Target, a bacterial Myb-like domain-containing protein: MDTTSNNTMQQDQEESKRTYRHWTTLEDRKLLELRNSGMKFRHIAEQLSRTPISVEKRYRKILKGDI

Starting binder, a nanobody (VHH): QVKLEESGGGLVQAGRSLRLSCAASEHYFSIILMGWFRQAPGKERESVAVIGWGDGITSYADSVKGRFTISRDNAKKTLYLQMNSLKPEDTAVYYCAARTASNLGFISWGQGTQVTVSS

A model of the two together, with the target as the first chain:
């Protein structure tokens, strides 16, 4: 909770504020479902209102088995 | 529920190779990721390698990169781990695990296969 509500220091304040949001369990499940169906990260990003880089980074973090 | 059966472990000399297999019995529709984990005596279980079942994208622990290769055969419903250049520190029980879309982590685990690497 506390880390999720605190602002992180970013170089591009506007873009960082708009793009920084925590991944929810629901979003993780949707990412996995769409990827397993063959969807490209760019299209998954459109559905989740995230950048393709954020989506791919999240997927690889899940692959590491840490989350 | 997915049932996982590991095989291929054994005692080998350092520098040699082993290939582990993990057969997944029925109900592949829900599997999205599969992976190999290992646990040595007195240590916590750690991720070794994971593969996206549909896309083939892989992730490896730093300690095994360049030496281990995870792969899958979707037709045979089988996951593999090729372990080359084995070291005594690779000694552990190796577990196969699967993750589905509806869960928060790897939820199906096999019984494990012992790998022992002697110097």
């Amino acid at each position: 909770m506390d880390t999720t509500s605190n602002n992180t220091m970013q170089q591009d304040q506007e873009e960082s504020k708009r793009t920084y949001r925590h991944w929810t369990t629901l979003e993780d499940r949707k990412l996995l479902e769409l990827r397993n169906s063959g969807m490209k990260f760019r299209h998954i990003a459109e559905q989740l209102s995230r950048t393709p880089i954020s989506v791919e980074k999240r997927y690889r973090k899940i692959l590491k088995g840490d989350i | 529920q997915v049932k996982l059966e590991e095989s291929g472990g054994g005692l080998v000399q350092a520098g040699r190779s082993l290939r582990l297999s993990c057969a997944a019995s029925e109900h592949y529709f829900s599997i999205i990721l599969m992976g190999w984990f290992r646990q040595a005596p007195g240590k916590e279980r750690e991720s070794v390698a994971v593969i996206g079942w549909g896309d083939g994208i892989t992730s490896y622990a730093d300690s095994v990169k360049g030496r281990f290769t995870i792969s899958r055969d979707n037709a045979k419903k089988t996951l593999y781990l090729q372990m080359n250049s084995l070291k005594p520190e690779d000694t552990a029980v190796y577990y196969c695990a699967a993750r589905t879309a509806s869960n928060l982590g790897f939820i199906s685990w096999g019984q494990g296969t012992q790998v022992t690497v002697s110097s």

The target site comprises helical residues from Thr25 to Asn36 and from Arg58 to Lys64, plus the loop residues Gly65 and Ile67. Numbering is sequential along each chain, not by an antibody scheme, and all mutations are in the binder. Every structure and binding effect here is computed and would need experimental testing.

## Design 1

Aspartate 55 to isoleucine alters a CDR2 residue that forms a salt bridge with target Arg35 and a hydrogen bond with Tyr59. The design ranks worse than the start and has no reliable pose. Isoleucine can form neither bond, which probably explains the loss.

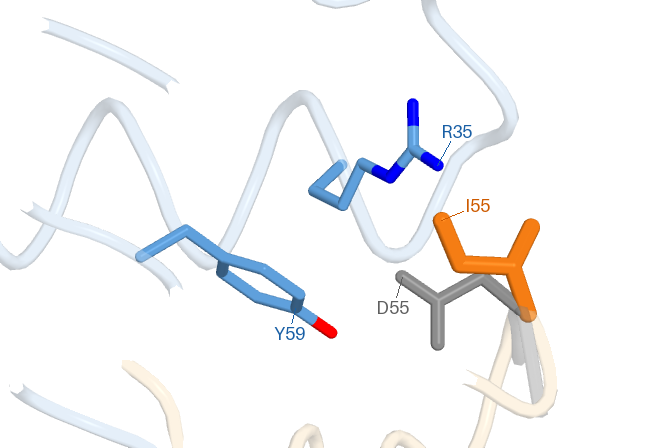
Aspartate 55 to isoleucine, overlaid on the starting pose near Arg35 and Tyr59 (old side chain gray, new orange, target residues blue). The close-ups each come from a single predicted structure, whose polar contacts are dashed; a bond that most other predictions lack is treated as absent in the text.

## Design 2

Serine 59 to arginine (CDR2) accompanies serine 102 to threonine (CDR3). Ser59 rests against target Leu63, while Ser102 grazes Arg29. The pair underperforms in silico, and its placement is uncertain. Arginine may be unwelcome near the target's positive Lys64, although either mutation could be responsible.

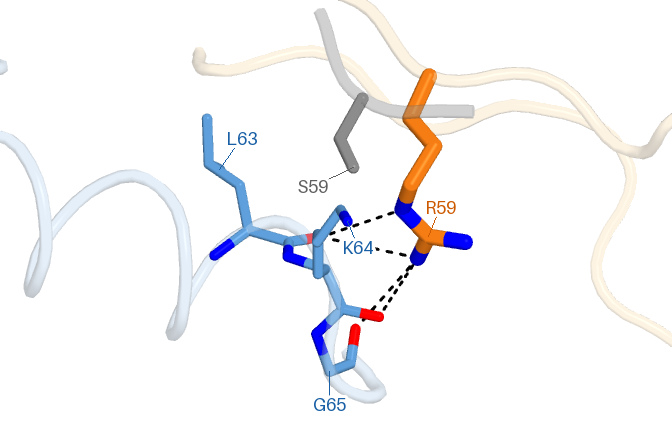
Serine 59 to arginine, with target Leu63, Lys64 and Gly65.

## Design 3

Isoleucine 31 to phenylalanine changes a CDR1 residue that brushes target Asn36, and alanine 101 to serine changes a CDR3 residue lying against Glu33. Together they are expected to hurt. Without a dependable pose, the cause stays open.

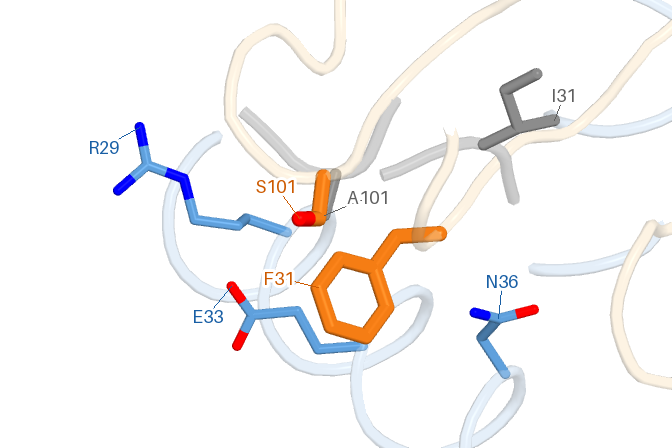
Isoleucine 31 to phenylalanine and alanine 101 to serine, with target Arg29, Glu33 and Asn36.

## Design 4

Glycine 52 to glutamine (CDR2) joins arginine 99 to tryptophan (CDR3). Gly52 lightly touches target Tyr59 and Leu63, and Arg99 skims Leu32, Ile62 and Ile67. The design is predicted to bind worse and docks ambiguously. Either bulkier residue might crowd the interface.

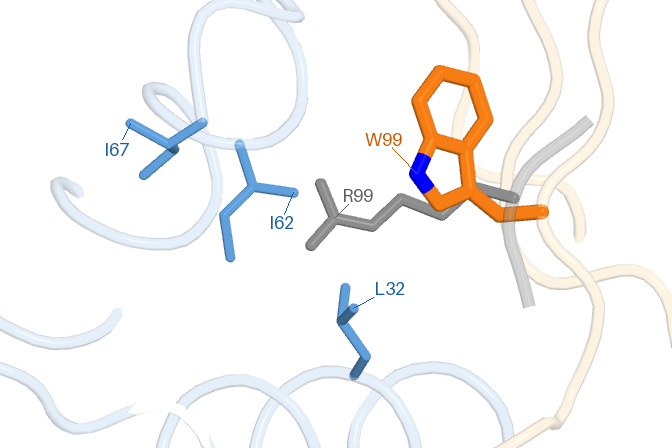
Arginine 99 to tryptophan, overlaid on the starting pose near target Leu32, Ile62 and Ile67.

## Design 5

CDR3 receives serine 102 to tyrosine, leucine 104 to isoleucine and phenylalanine 106 to tyrosine. Ser102 grazes target Arg29, Leu104 contacts Thr25, and Phe106 has no steady partner. The modelled interaction gets weaker, leaving no trustworthy pose to show why.

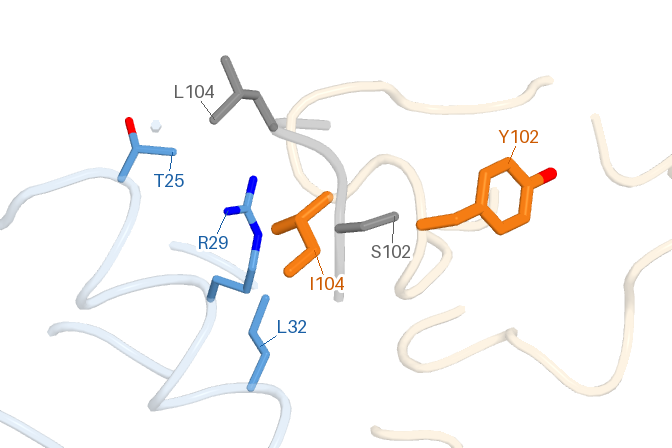
Serine 102 to tyrosine and leucine 104 to isoleucine, with target Thr25, Arg29 and Leu32.

## Design 6

Isoleucine 57 to threonine (CDR2) comes with serine 102 to glycine and leucine 104 to lysine. Ile57 lies against target Tyr59 and Leu63; the other two meet Arg29 and Thr25, respectively. This combination ranks worse and cannot be placed confidently. Reduced hydrophobic contact at 57, or a positive lysine near target Arg29, could contribute.

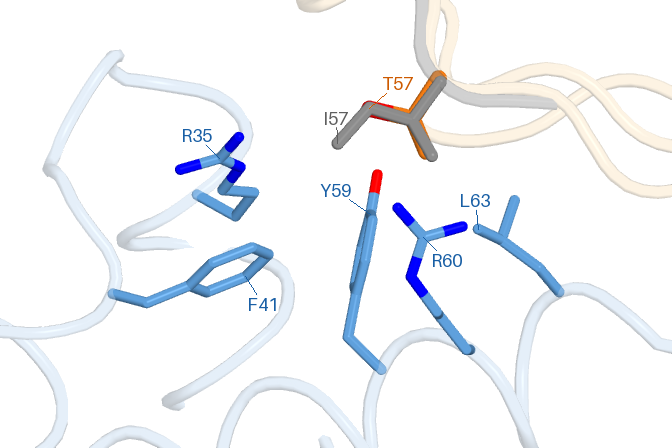
Isoleucine 57 to threonine, overlaid on the starting pose near target Tyr59, Arg60 and Leu63.

## Design 7

The mutations are threonine 100 to serine, alanine 101 to leucine and leucine 104 to isoleucine. Thr100 lacks a steady contact, whereas Ala101 meets target Glu33 and Leu104 meets Thr25. Predicted binding is worse, with no settled pose. Ile104 also appears in design 5, but is never tested alone.

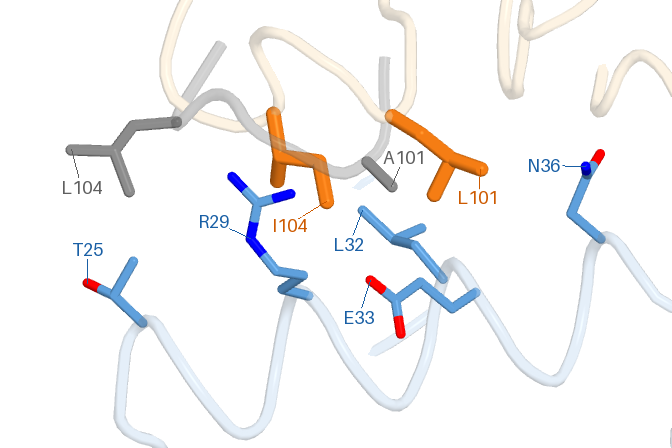
Alanine 101 to leucine and leucine 104 to isoleucine, with target Thr25, Arg29 and Glu33.

## Design 8

Valine 50 to methionine and serine 59 to asparagine change CDR2 residues that both contact target Leu63. The design ranks about level with the start, which remains the working design. Both keep that contact, and Asn59 also reaches Lys64. Binder Leu104 gains target Arg29 and Leu32 while Ala101 loses Glu33, so gains and losses may cancel.

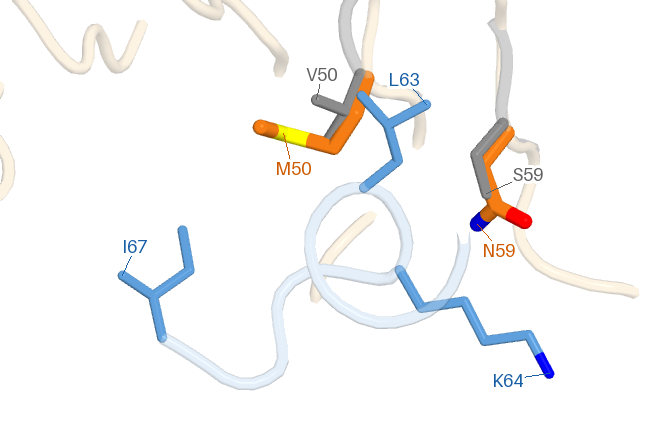
Valine 50 to methionine and serine 59 to asparagine, with target Leu63, Lys64 and Ile67.

## Design 9

Serine 59 to asparagine is now paired with alanine 101 to lysine, at positions touching target Leu63 and Glu33, respectively. The result ranks far better and becomes the working design. Asn59 again spans Leu63 and Lys64, while Lys101 only brushes Arg29 and Glu33. The extra reach at 59 may help, but it came without a gain in design 8, so the contacts do not fully explain the improvement.

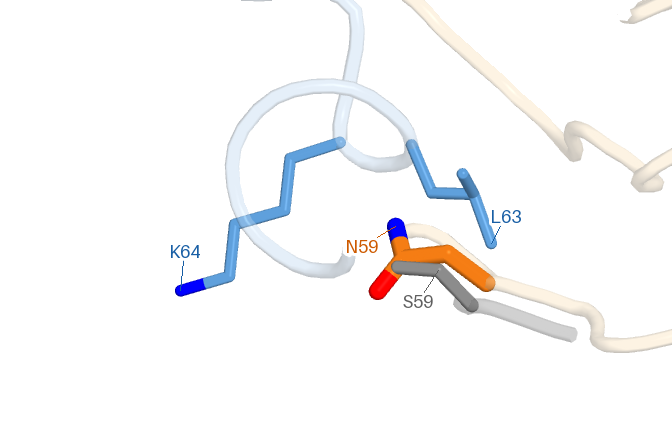
Serine 59 to asparagine, with target Leu63 and Lys64.

## Design 10

Glycine 54 to arginine (CDR2) is combined with asparagine 59 to serine. The Gly54 backbone hydrogen-bonds to target Asn36, and Asn59 contacts Leu63 and Lys64. The modelled interaction gets far weaker, and the pose becomes unreliable. Arginine may distort the loop or repel target Arg35, but the reversion at 59 could matter too.

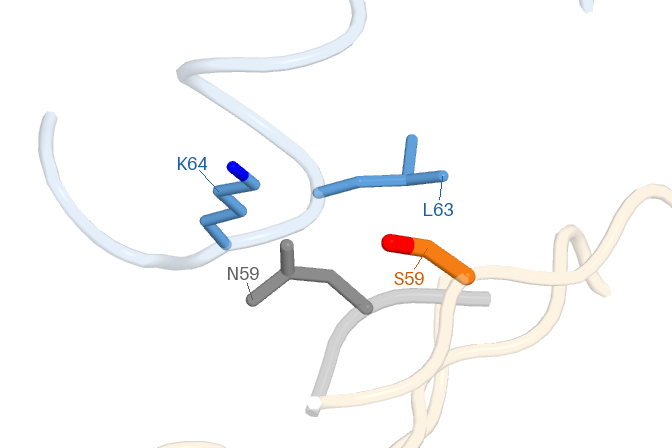
Asparagine 59 to serine, with target Leu63 and Lys64.

## Design 11

Valine 50 to leucine and tryptophan 53 to histidine affect a contact with target Leu63 and a slight one with Asn36, respectively. The design is predicted to bind far worse and lacks a convincing pose. Design 8 accommodates methionine at 50, so added size alone seems an insufficient explanation.

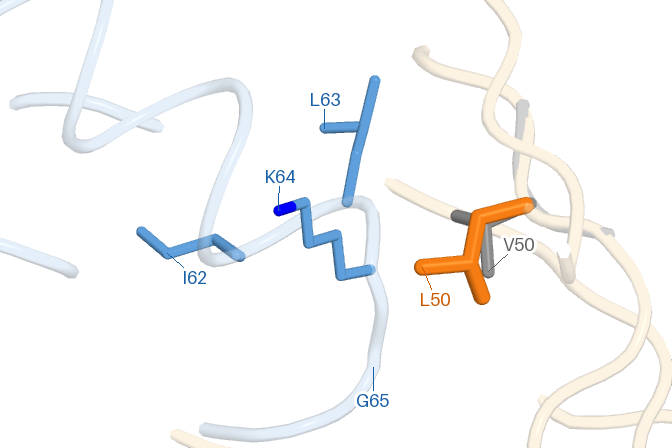
Valine 50 to leucine, overlaid on the working design's pose near target Ile62, Leu63 and Lys64.

## Design 12

CDR3 takes lysine 101 to aspartate, leucine 104 to tyrosine and phenylalanine 106 to tryptophan. Lys101 skims target Arg29 and Glu33, Leu104 now only grazes Arg29, and Phe106 has no steady contact. The trio outperforms the working design in silico and replaces it.

Asp101 makes a backbone hydrogen bond with target Arg29. Tyr104 lies against Thr25, Asp28 and Arg29, hydrogen-bonding to Asp28, while Trp106 covers Gly65 and hydrogen-bonds to the Ile67 backbone. The binder's Ile31 gains a backbone hydrogen bond with target Asn36, though Arg99 loses Leu32. Larger rings with polar groups plausibly reach more of the surface, but credit cannot be divided.

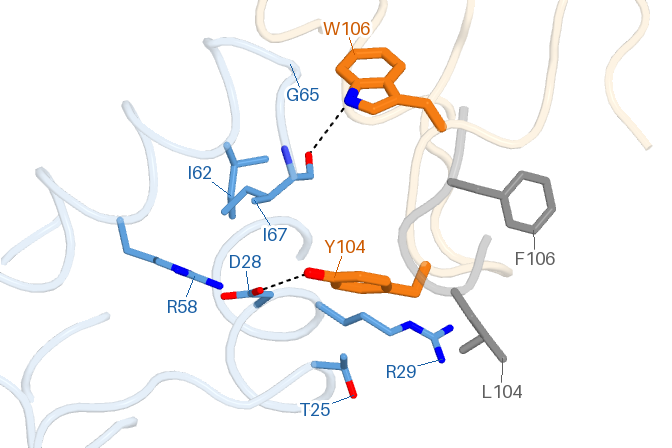
Leucine 104 to tyrosine and phenylalanine 106 to tryptophan, with target Thr25, Asp28, Arg29, Gly65 and Ile67.

## Design 13

Threonine 58 to serine removes a methyl group from a CDR2 residue just touching target Leu63. The mutation is expected to hurt. Ser58 has no steady contact, binder Tyr104 loses packing against target Asp28, and Trp106 loses its Ile67 hydrogen bond. These distant changes suggest a small shift of the whole binder.

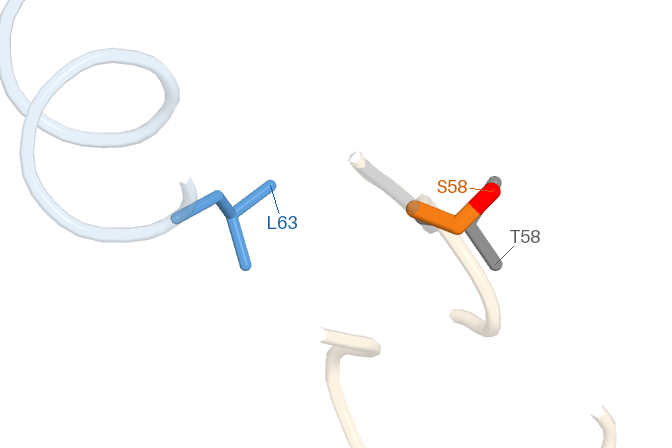
Threonine 58 to serine, with target Leu63.

## Design 14

Tyrosine 104 to glutamate replaces the side chain that covers target Thr25, Asp28 and Arg29 and hydrogen-bonds to Asp28. The design ranks far worse, with no credible pose. Losing the ring and bringing a negative charge toward Asp28 are both likely costs.

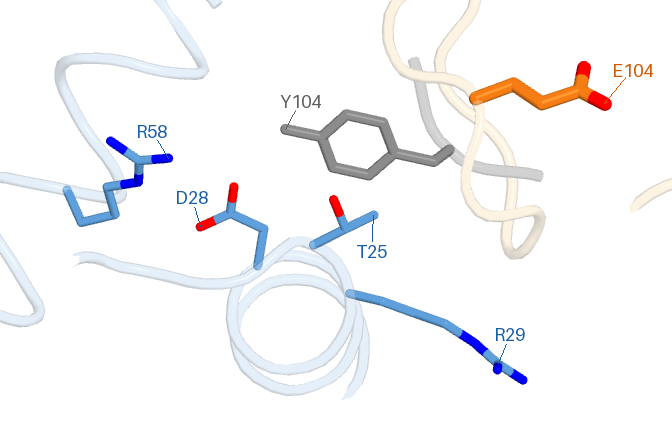
Tyrosine 104 to glutamate, with target Thr25, Asp28, Arg29 and Arg58.

## Design 15

Isoleucine 32 to valine shortens a CDR1 side chain resting on target Leu32, Glu33 and Asn36. The design is predicted to bind better and becomes the working design. Val32 keeps Leu32 and Asn36 but drops Glu33, perhaps sparing that charged residue a nonpolar neighbour. Binder Trp106 loses its hydrogen bond to target Ile67 here too, so that bond appears dispensable.

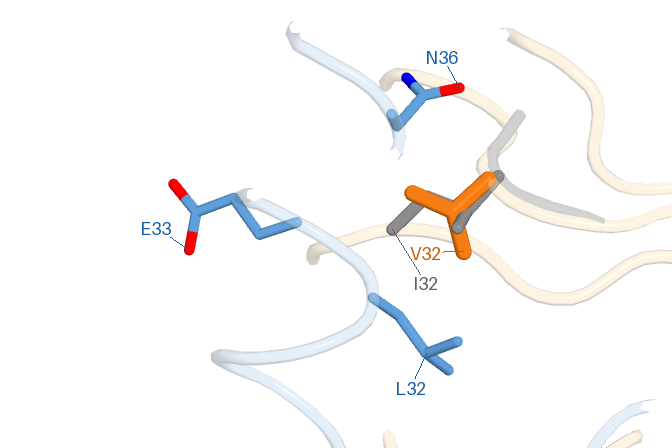
Isoleucine 32 to valine, with target Leu32, Glu33 and Asn36.

## Design 16

Glycine 52 to arginine accompanies aspartate 101 to glutamate. Gly52 brushes target Tyr59, and Asp101 has a backbone hydrogen bond with Arg29. The pair badly underperforms in silico. Arg52 sits close to the like-charged target Arg35, and Glu101 merely grazes Arg29 and Asn36. Among other shifts, the binder's Ile31 loses its hydrogen bond to target Asn36, and Leu33 loses Tyr59. Repulsion may contribute, as may crowding, which would also fit the neutral glutamine of design 4.

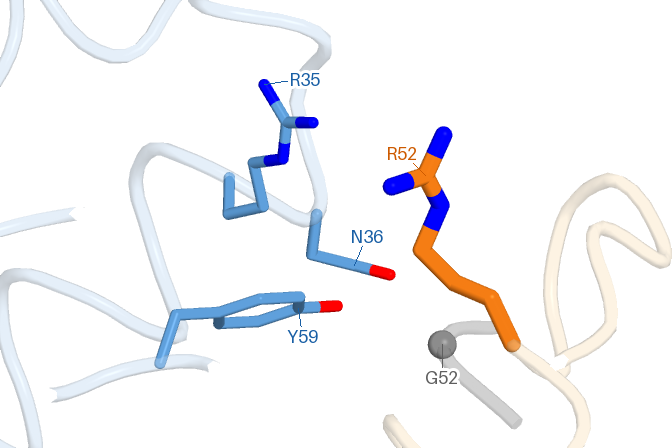
Glycine 52 to arginine, with target Arg35, Asn36 and Tyr59.

## Design 17

Serine 102 to arginine changes a residue that makes a backbone hydrogen bond with target Arg29. The ranking is essentially unchanged, and the working design stays. That bond persists, probably because it depends little on the side chain, although binder Asp55 loses packing against target Arg35.

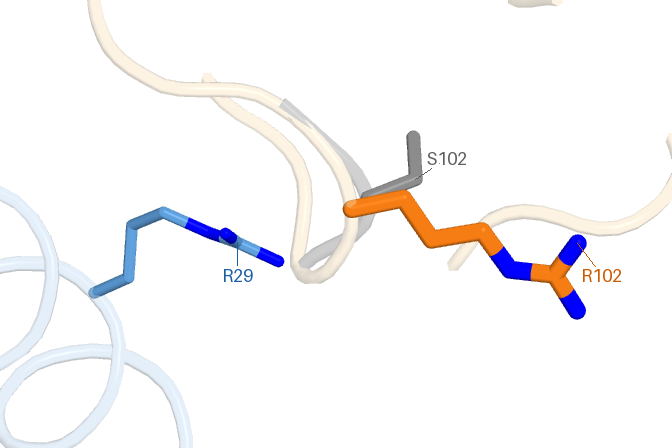
Serine 102 to arginine, with target Arg29.

## Final design

Design 15 is the best overall, ranking far better than the start with a confidently predicted interface. It carries Val32, Asn59, Asp101, Tyr104 and Trp106.

Final sequence: QVKLEESGGGLVQAGRSLRLSCAASEHYFSIVLMGWFRQAPGKERESVAVIGWGDGITNYADSVKGRFTISRDNAKKTLYLQMNSLKPEDTAVYYCAARTDSNYGWISWGQGTQVTVSS

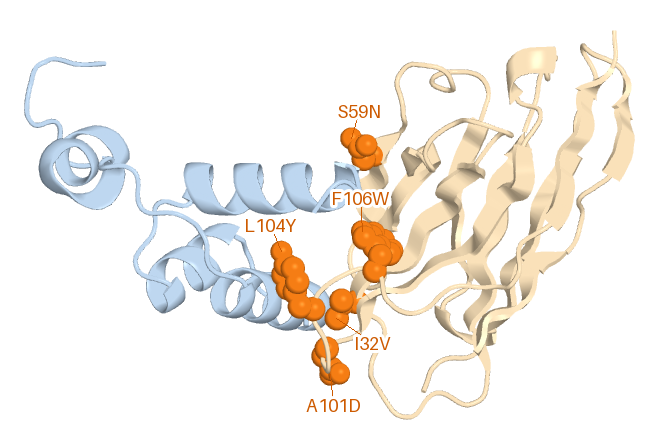
The final complex, with the target pale blue, the binder pale orange and side chains that differ from the start as orange spheres.

The predictions favor a binder with hydrophobic Leu33, Val50 and Ile57 around the target's Tyr59 and Leu63 patch, and compact Val32 against target Leu32. Single mutations support Val32, Thr58, an aspartate at 55 facing target Arg35 and Tyr59, and a tyrosine at 104 hydrogen-bonding to target Asp28. Asn59 beside target Lys64 and Trp106 over Gly65 also suit the site, although neither is tested alone, and the same holds for Asp101. Backbone hydrogen bonds link binder positions 31 and 54 to target Asn36, and 101 and 102 to Arg29, with 102 tolerating arginine.

The predictions disfavor a nonpolar replacement for Asp55, a negative charge at 104 and, more tentatively, large or positive side chains in place of Gly52 and Gly54.